Interviewer: The target is a thioredoxin family protein from Sulfuricurvum sp., possibly a single domain: MHLLLFGTGCDSCRELAATIEEAIRRCEYTVTFEKTSDLHRMLSYGIQSTPSVVLEGKLLSVGKKLTLEEVMAAFDTANAMKTNHPVLQL

The starting design is a 75-residue minibinder: SEEEEEEAEVALLSPEDRRNYRRAKRQFKRLMRRAKRKGNRLYIRLAARLWRNIGRQFGISDRVTEEIIEAALNN

Here is the predicted structure of the unmutated complex.
């Protein structure tokens, strides 16, 4: 699964990055963690605040610090969507 | 002047935060120039709102932040 963190490198962005890294260490999923400060990409998602998180192409949060528990729960939800797909793209 | 106010506030930032702020400002001005050229009013509004949030995250006063938006709109 792919996680994208938008941030400008401020303290709140660094704190969220550390929380995400800890969640990745604790989970059993393979998570690709991308960090970017590209404002053009932010606006393409309609993001008007940082830090912001996109998980599996879906906007998870905007301008909100996520707790470790919230990140772990988001990973479980994204994985369940992959494994509980009883019908191919119909 | 607004430039003097900005530099005084930026001087209070760590060297890393100052670098990150200036990089973000360069990107913001580029985005605004592109959006103005295309006449995209929604994109201008979104970029300005993002810039206000960025200024607050770095502890830059709203006055300085708004002057930067106005300067970008008037160029």
């Amino acid at each position: 699964m792919h996680l994208l963190l938008f941030g400008t490198g401020c303290d709140s962005c660094r704190e969220l990055a550390a929380t995400i890294e800890e969640a990745i260490r604790r989970c059993e999923y393979t998570v690709t963690f991308e960090k970017t400060s590209d404002l053009h990409r932010m606006l393409s998602y309609g993001i008007q605040s940082t830090p912001s998180v996109v998980l599996e192409g879906k906007l998870l949060s905007v301008g909100k610090k996520l707790t470790l528990e919230e990140v772990m729960a988001a990973f479980d939800t994204a994985n369940a969507m992959k494994t509980n797909h009883p019908v191919l793209q119909l | 002047s607004e430039e003097e106010e900005e530099e005084a506030e930026v001087a209070l930032l760590s060297p890393e935060d100052r670098r990150n702020y200036r990089r973000a400002k360069r990107q913001f001005k580029r985005l605004m120039r592109r959006a103005k050229r295309k006449g995209n009013r929604l994109y201008i509004r979104l970029a300005a709102r993002l810039w206000r949030n960025i200024g607050r995250q770095f502890g830059i006063s709203d006055r300085v932040t708004e002057e930067i938006i106005e300067a970008a709109l008037n160029n």

How does it sit?

Designer: Its second and third helices form the interface. Binder Leu31, Leu50 and Ile54 gather around target Leu39, while binder Asn53 and Gln57 hydrogen-bond to the loop bearing target Thr50. All structures and outcomes here are computed, without experimental confirmation. Each step alters the template, meaning the best design so far.

Interviewer: Good or bad for binding: Phe28Thr?

Designer: Very bad, the prediction says. Phe28, in the second helix, only grazes target Leu39, yet with threonine no reliable complex emerges. Contacts don't explain that; perhaps the ring supports the binder's own fold.

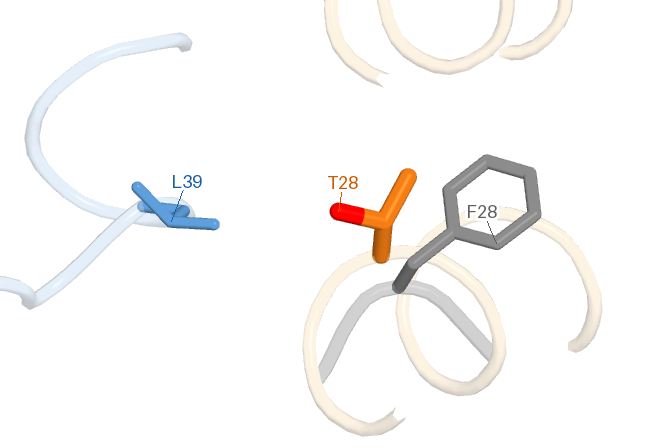
Phe28Thr beside target Leu39, with the old side chain gray, the new one orange and target residues blue. The close-ups each come from a single predicted structure, whose polar contacts are dashed; a bond that most other predictions lack is treated as absent in the text.

Interviewer: Is Leu50Lys an improvement or a regression?

Designer: A large predicted regression, with no dependable placement. Leu50, in the third helix, nestles against target Leu39, Met42 and Leu43. Burying a charge in that greasy patch is probably too costly.

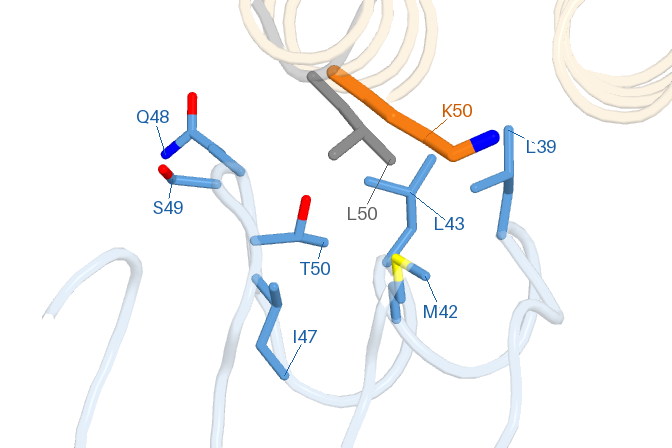
Leu50Lys, overlaid on the earlier pose, near target Leu39, Met42 and Leu43.

Interviewer: Suppose I order Glu16Arg/Asn20Gly/Gln57Glu. Should it bind better or worse?

Designer: About the same is expected, so the template stays. Glu57 hydrogen-bonds to target Thr8, Ser12 and Thr50, but Arg16 brings positive charge near target Arg14, and Gly20 remains peripheral. Gains and losses may cancel.

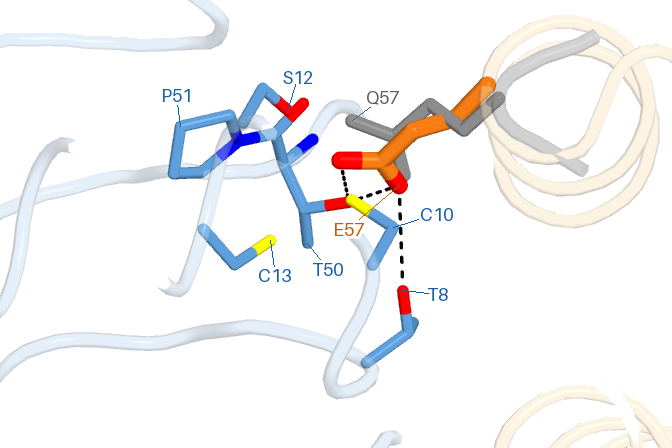
Gln57Glu with target Thr8, Cys10, Ser12 and Thr50.

Interviewer: What is the net effect of Tyr43Phe?

Designer: No net effect is predicted. Phenylalanine rests against target Leu43, which tyrosine merely brushes, but the closer hydrophobic contact earns nothing apparent.

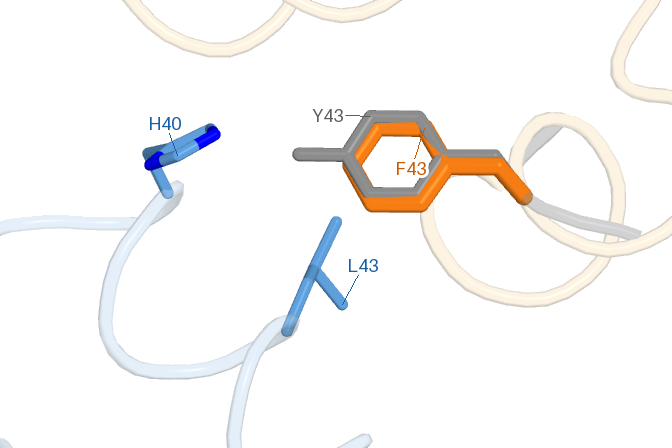
Tyr43Phe with target His40 and Leu43.

Interviewer: And Tyr43His, good or bad?

Designer: Neither, as modelled. Histidine also just skims target Leu43, so this third-helix position seems tolerant of different rings. Tyrosine stays.

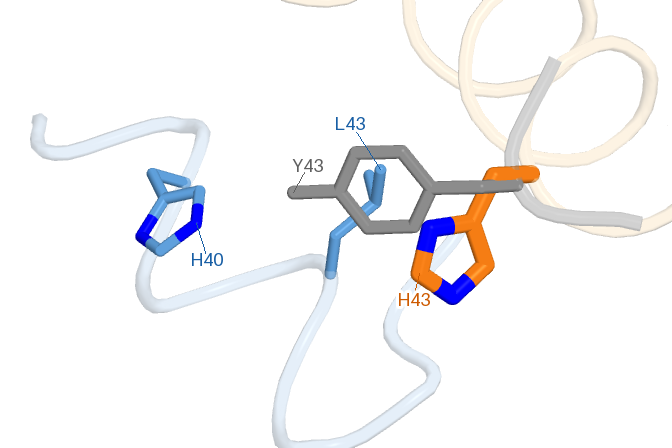
Tyr43His with target His40 and Leu43.

Interviewer: Does Ala47Leu improve on the template or fall behind?

Designer: It is a predicted improvement and becomes the template. Alanine scarcely reaches target Leu43 from the third helix; leucine settles against it, plausibly filling a hydrophobic gap. Binder Tyr43 also gains a hydrogen bond to target His40.

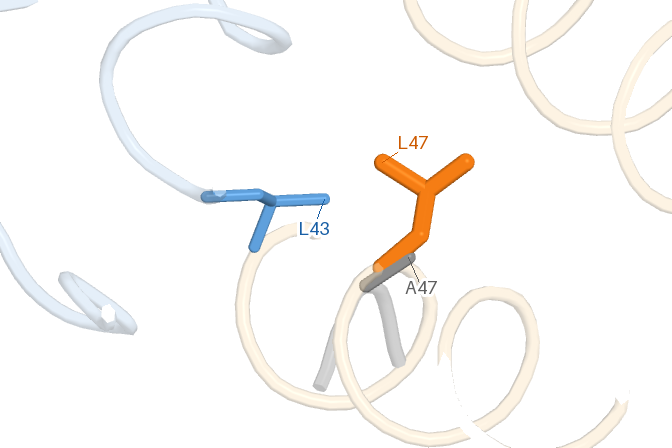
Ala47Leu beside target Leu43.

Interviewer: Would an order of Asp17Asn/Lys38Arg/Leu46Arg bind better or worse?

Designer: Better, by prediction, and all three carry forward. Asp17, in the second helix, forms a salt bridge with target Arg14 but starts out near the like-charged target Asp11. Neutral asparagine hydrogen-bonds to both. Arg46 leans on target Gln48 as leucine does, and position 38 has no steady contact either way. Relieved repulsion is plausible, but no substitution can be credited alone.

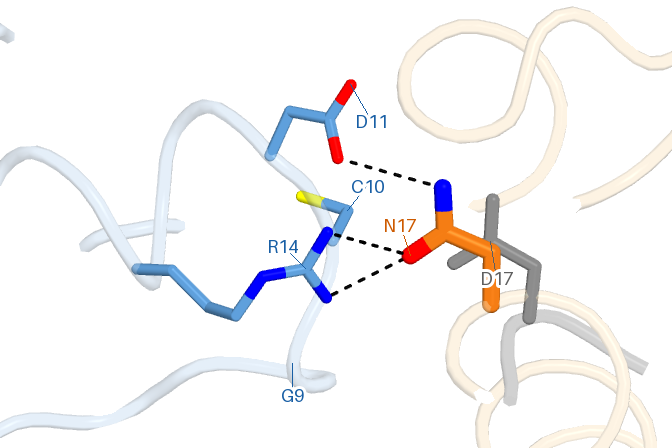
Asp17Asn with target Asp11 and Arg14.

Interviewer: What does Phe58His do overall?

Designer: Computed binding is about level, and phenylalanine stays. Both rings lie against target Thr8 and Cys10. Histidine adds hydrogen bonds to Thr8, while binder Asn17 loses its bond to target Asp11.

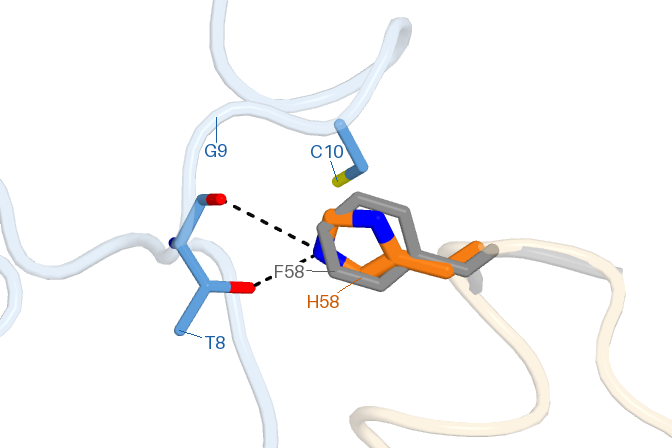
Phe58His with target Thr8, Gly9 and Cys10.

Interviewer: Good or bad: Gln27Tyr/Leu50Tyr/Phe58Ser?

Designer: Very bad in the prediction, which finds no trustworthy arrangement. Gone are Gln27's hydrogen bonds to the backbone of target Ser37 and Leu39, Leu50's hydrophobic fit and Phe58's ring. Tyrosine may crowd position 50, but any of these could be responsible.

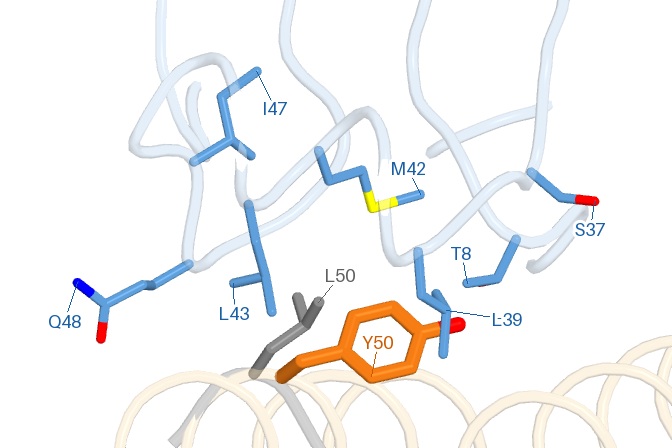
Leu50Tyr, overlaid on the earlier pose, near target Leu39, Met42 and Leu43.

Interviewer: Is Arg23Asp an advance or a regression?

Designer: Neither; it is predicted on par, and arginine stays. Arg23 hydrogen-bonds to target Ser37 from the second helix, while the shorter aspartate hardly reaches it. That bond appears dispensable.

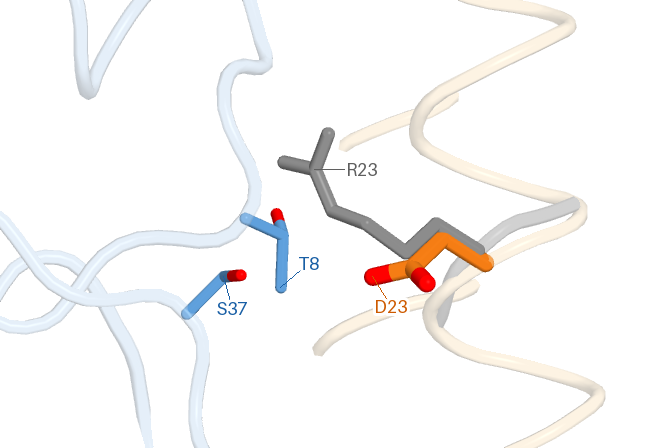
Arg23Asp with target Thr8 and Ser37.

Interviewer: If I order Phe58Leu, should I expect better or worse binding?

Designer: Expect much worse. Leucine keeps contact with target Cys10 but loses Thr8, and binder Glu16 loses its salt bridge to target Arg14. Since histidine is tolerated, a flat ring spanning Thr8 and Cys10 seems to matter more than greasiness.

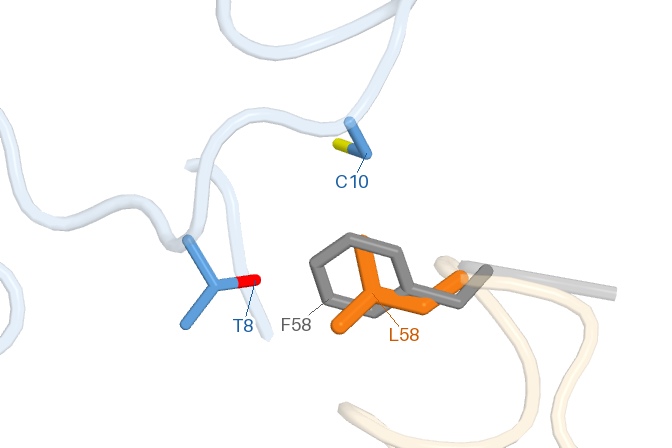
Phe58Leu with target Thr8 and Cys10.

Interviewer: What is the net effect of Gln57Asn?

Designer: A predicted gain, making this the template. The shorter amide keeps the contact with target Cys10 and the hydrogen bonds to target Thr50's backbone and side chain. Binder Asn53 switches from the backbone of target Gln48 to Thr50. The shorter side chain may let both asparagines fit that loop together.

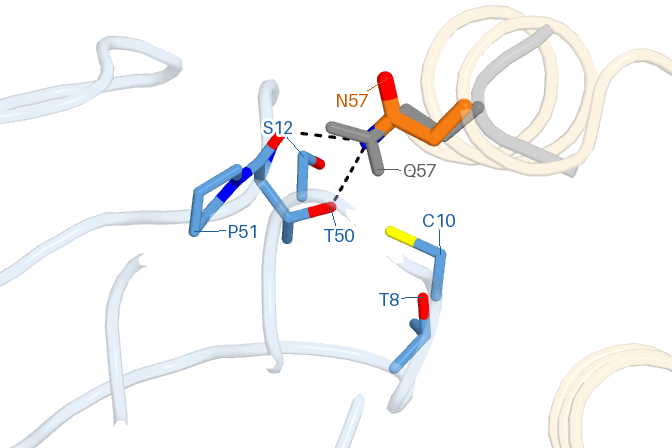
Gln57Asn with target Cys10, Ser12 and Thr50.

Interviewer: Is Asn20Arg good or bad?

Designer: Bad, as computed. Arginine retains asparagine's hydrogen bond to the backbone of target Gly9 but approaches target Arg14, which likely repels it. Binder Asn17 also loses its bond to target Asp11.

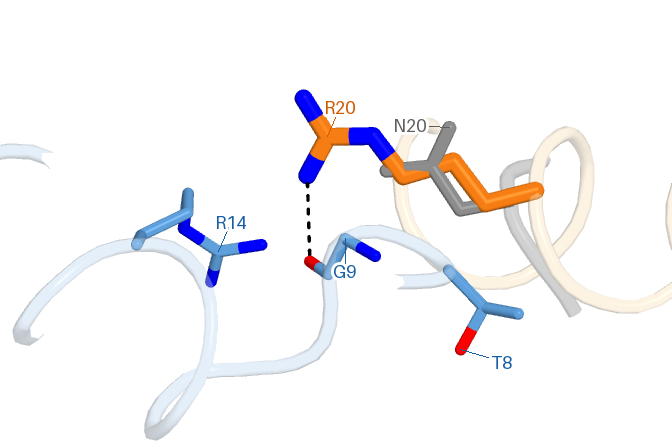
Asn20Arg with target Thr8, Gly9 and Arg14.

Interviewer: Improvement or regression with Arg49Gln?

Designer: Neither is predicted, so arginine remains. Both side chains lie along target Gln48, suggesting that charge is unimportant at this third-helix position.

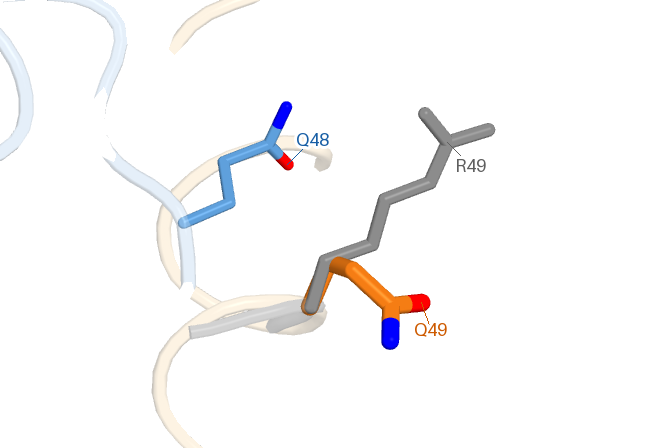
Arg49Gln beside target Gln48.

Interviewer: Would ordering Asn17Tyr get me better or worse binding?

Designer: Worse, according to the prediction. Tyrosine rests against target Asp11 and Arg14 and still hydrogen-bonds to Asp11, but the bond to Arg14 disappears. A compact amide seems better suited to bridging that charged pair.

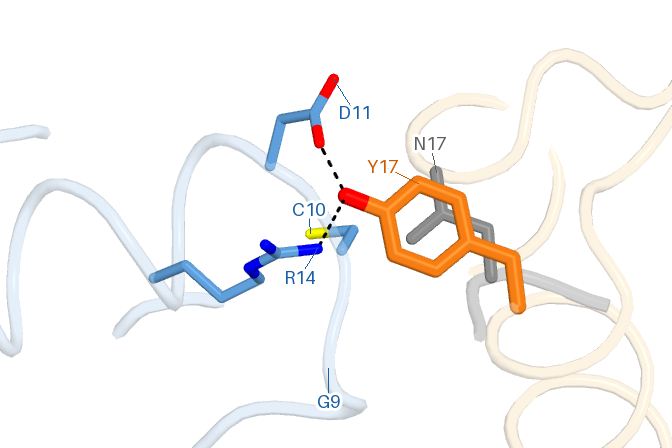
Asn17Tyr with target Asp11 and Arg14.

Interviewer: What is the net result of Asn20Tyr/Arg23Glu/Phe58Glu?

Designer: A large predicted loss. Tyr20 gives up the hydrogen bond to target Gly9, and Glu23 has no steady contact. Glu58 bonds to the backbone of target Cys10 but leaves Thr8, while binder Ile54 parts from target Thr8 and Leu39. Losing the ring fits the Phe58Leu result, though this step cannot isolate a cause.

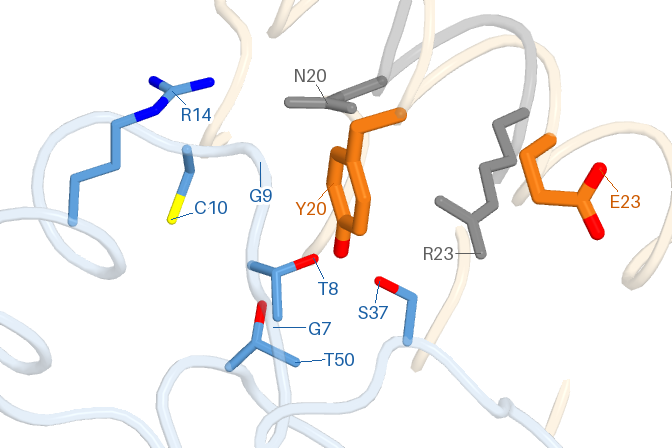
Asn20Tyr and Arg23Glu near target Gly9, Arg14 and Ser37.

Interviewer: Which design comes out best?

Designer: The one carrying Asp17Asn/Lys38Arg/Leu46Arg/Ala47Leu/Gln57Asn, with a confidently modelled interface and far better predicted binding than the start: SEEEEEEAEVALLSPENRRNYRRAKRQFKRLMRRAKRRGNRLYIRRLARLWRNIGRNFGISDRVTEEIIEAALNN

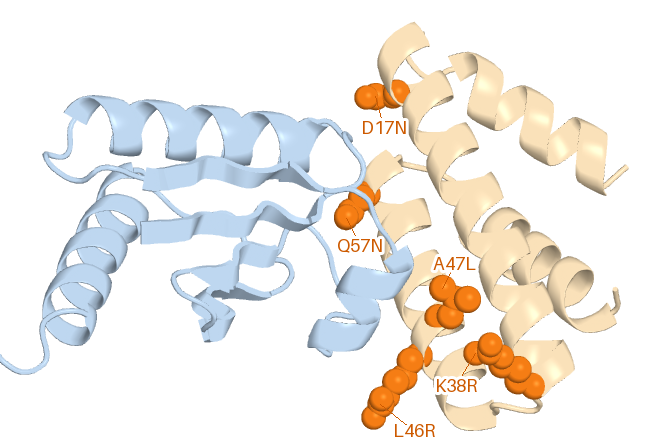
The final complex, with the target pale blue, the binder pale orange and changed side chains as orange spheres.

Interviewer: So what does this target want from a binder?

Designer: The predictions favor hydrophobic cover over target Leu39, Met42 and Leu43, from binder Leu47 and Leu50, with Leu31 and Ile54 alongside. They favor a ring at binder position 58, phenylalanine or histidine, over target Thr8 and Cys10, and keeping Phe28.

Around that core, they favor short amides: binder Asn53 and Asn57 at target Thr50, and Asn17 between target Asp11 and Arg14. Binder Gln27 supplies hydrogen bonds to the target backbone, though it is never varied alone. Binder positions 23, 43 and 49 tolerate the replacements tried.

They disfavor lysine at binder position 50, leucine at 58, threonine at 28, tyrosine at 17, and arginine at 20, close to target Arg14.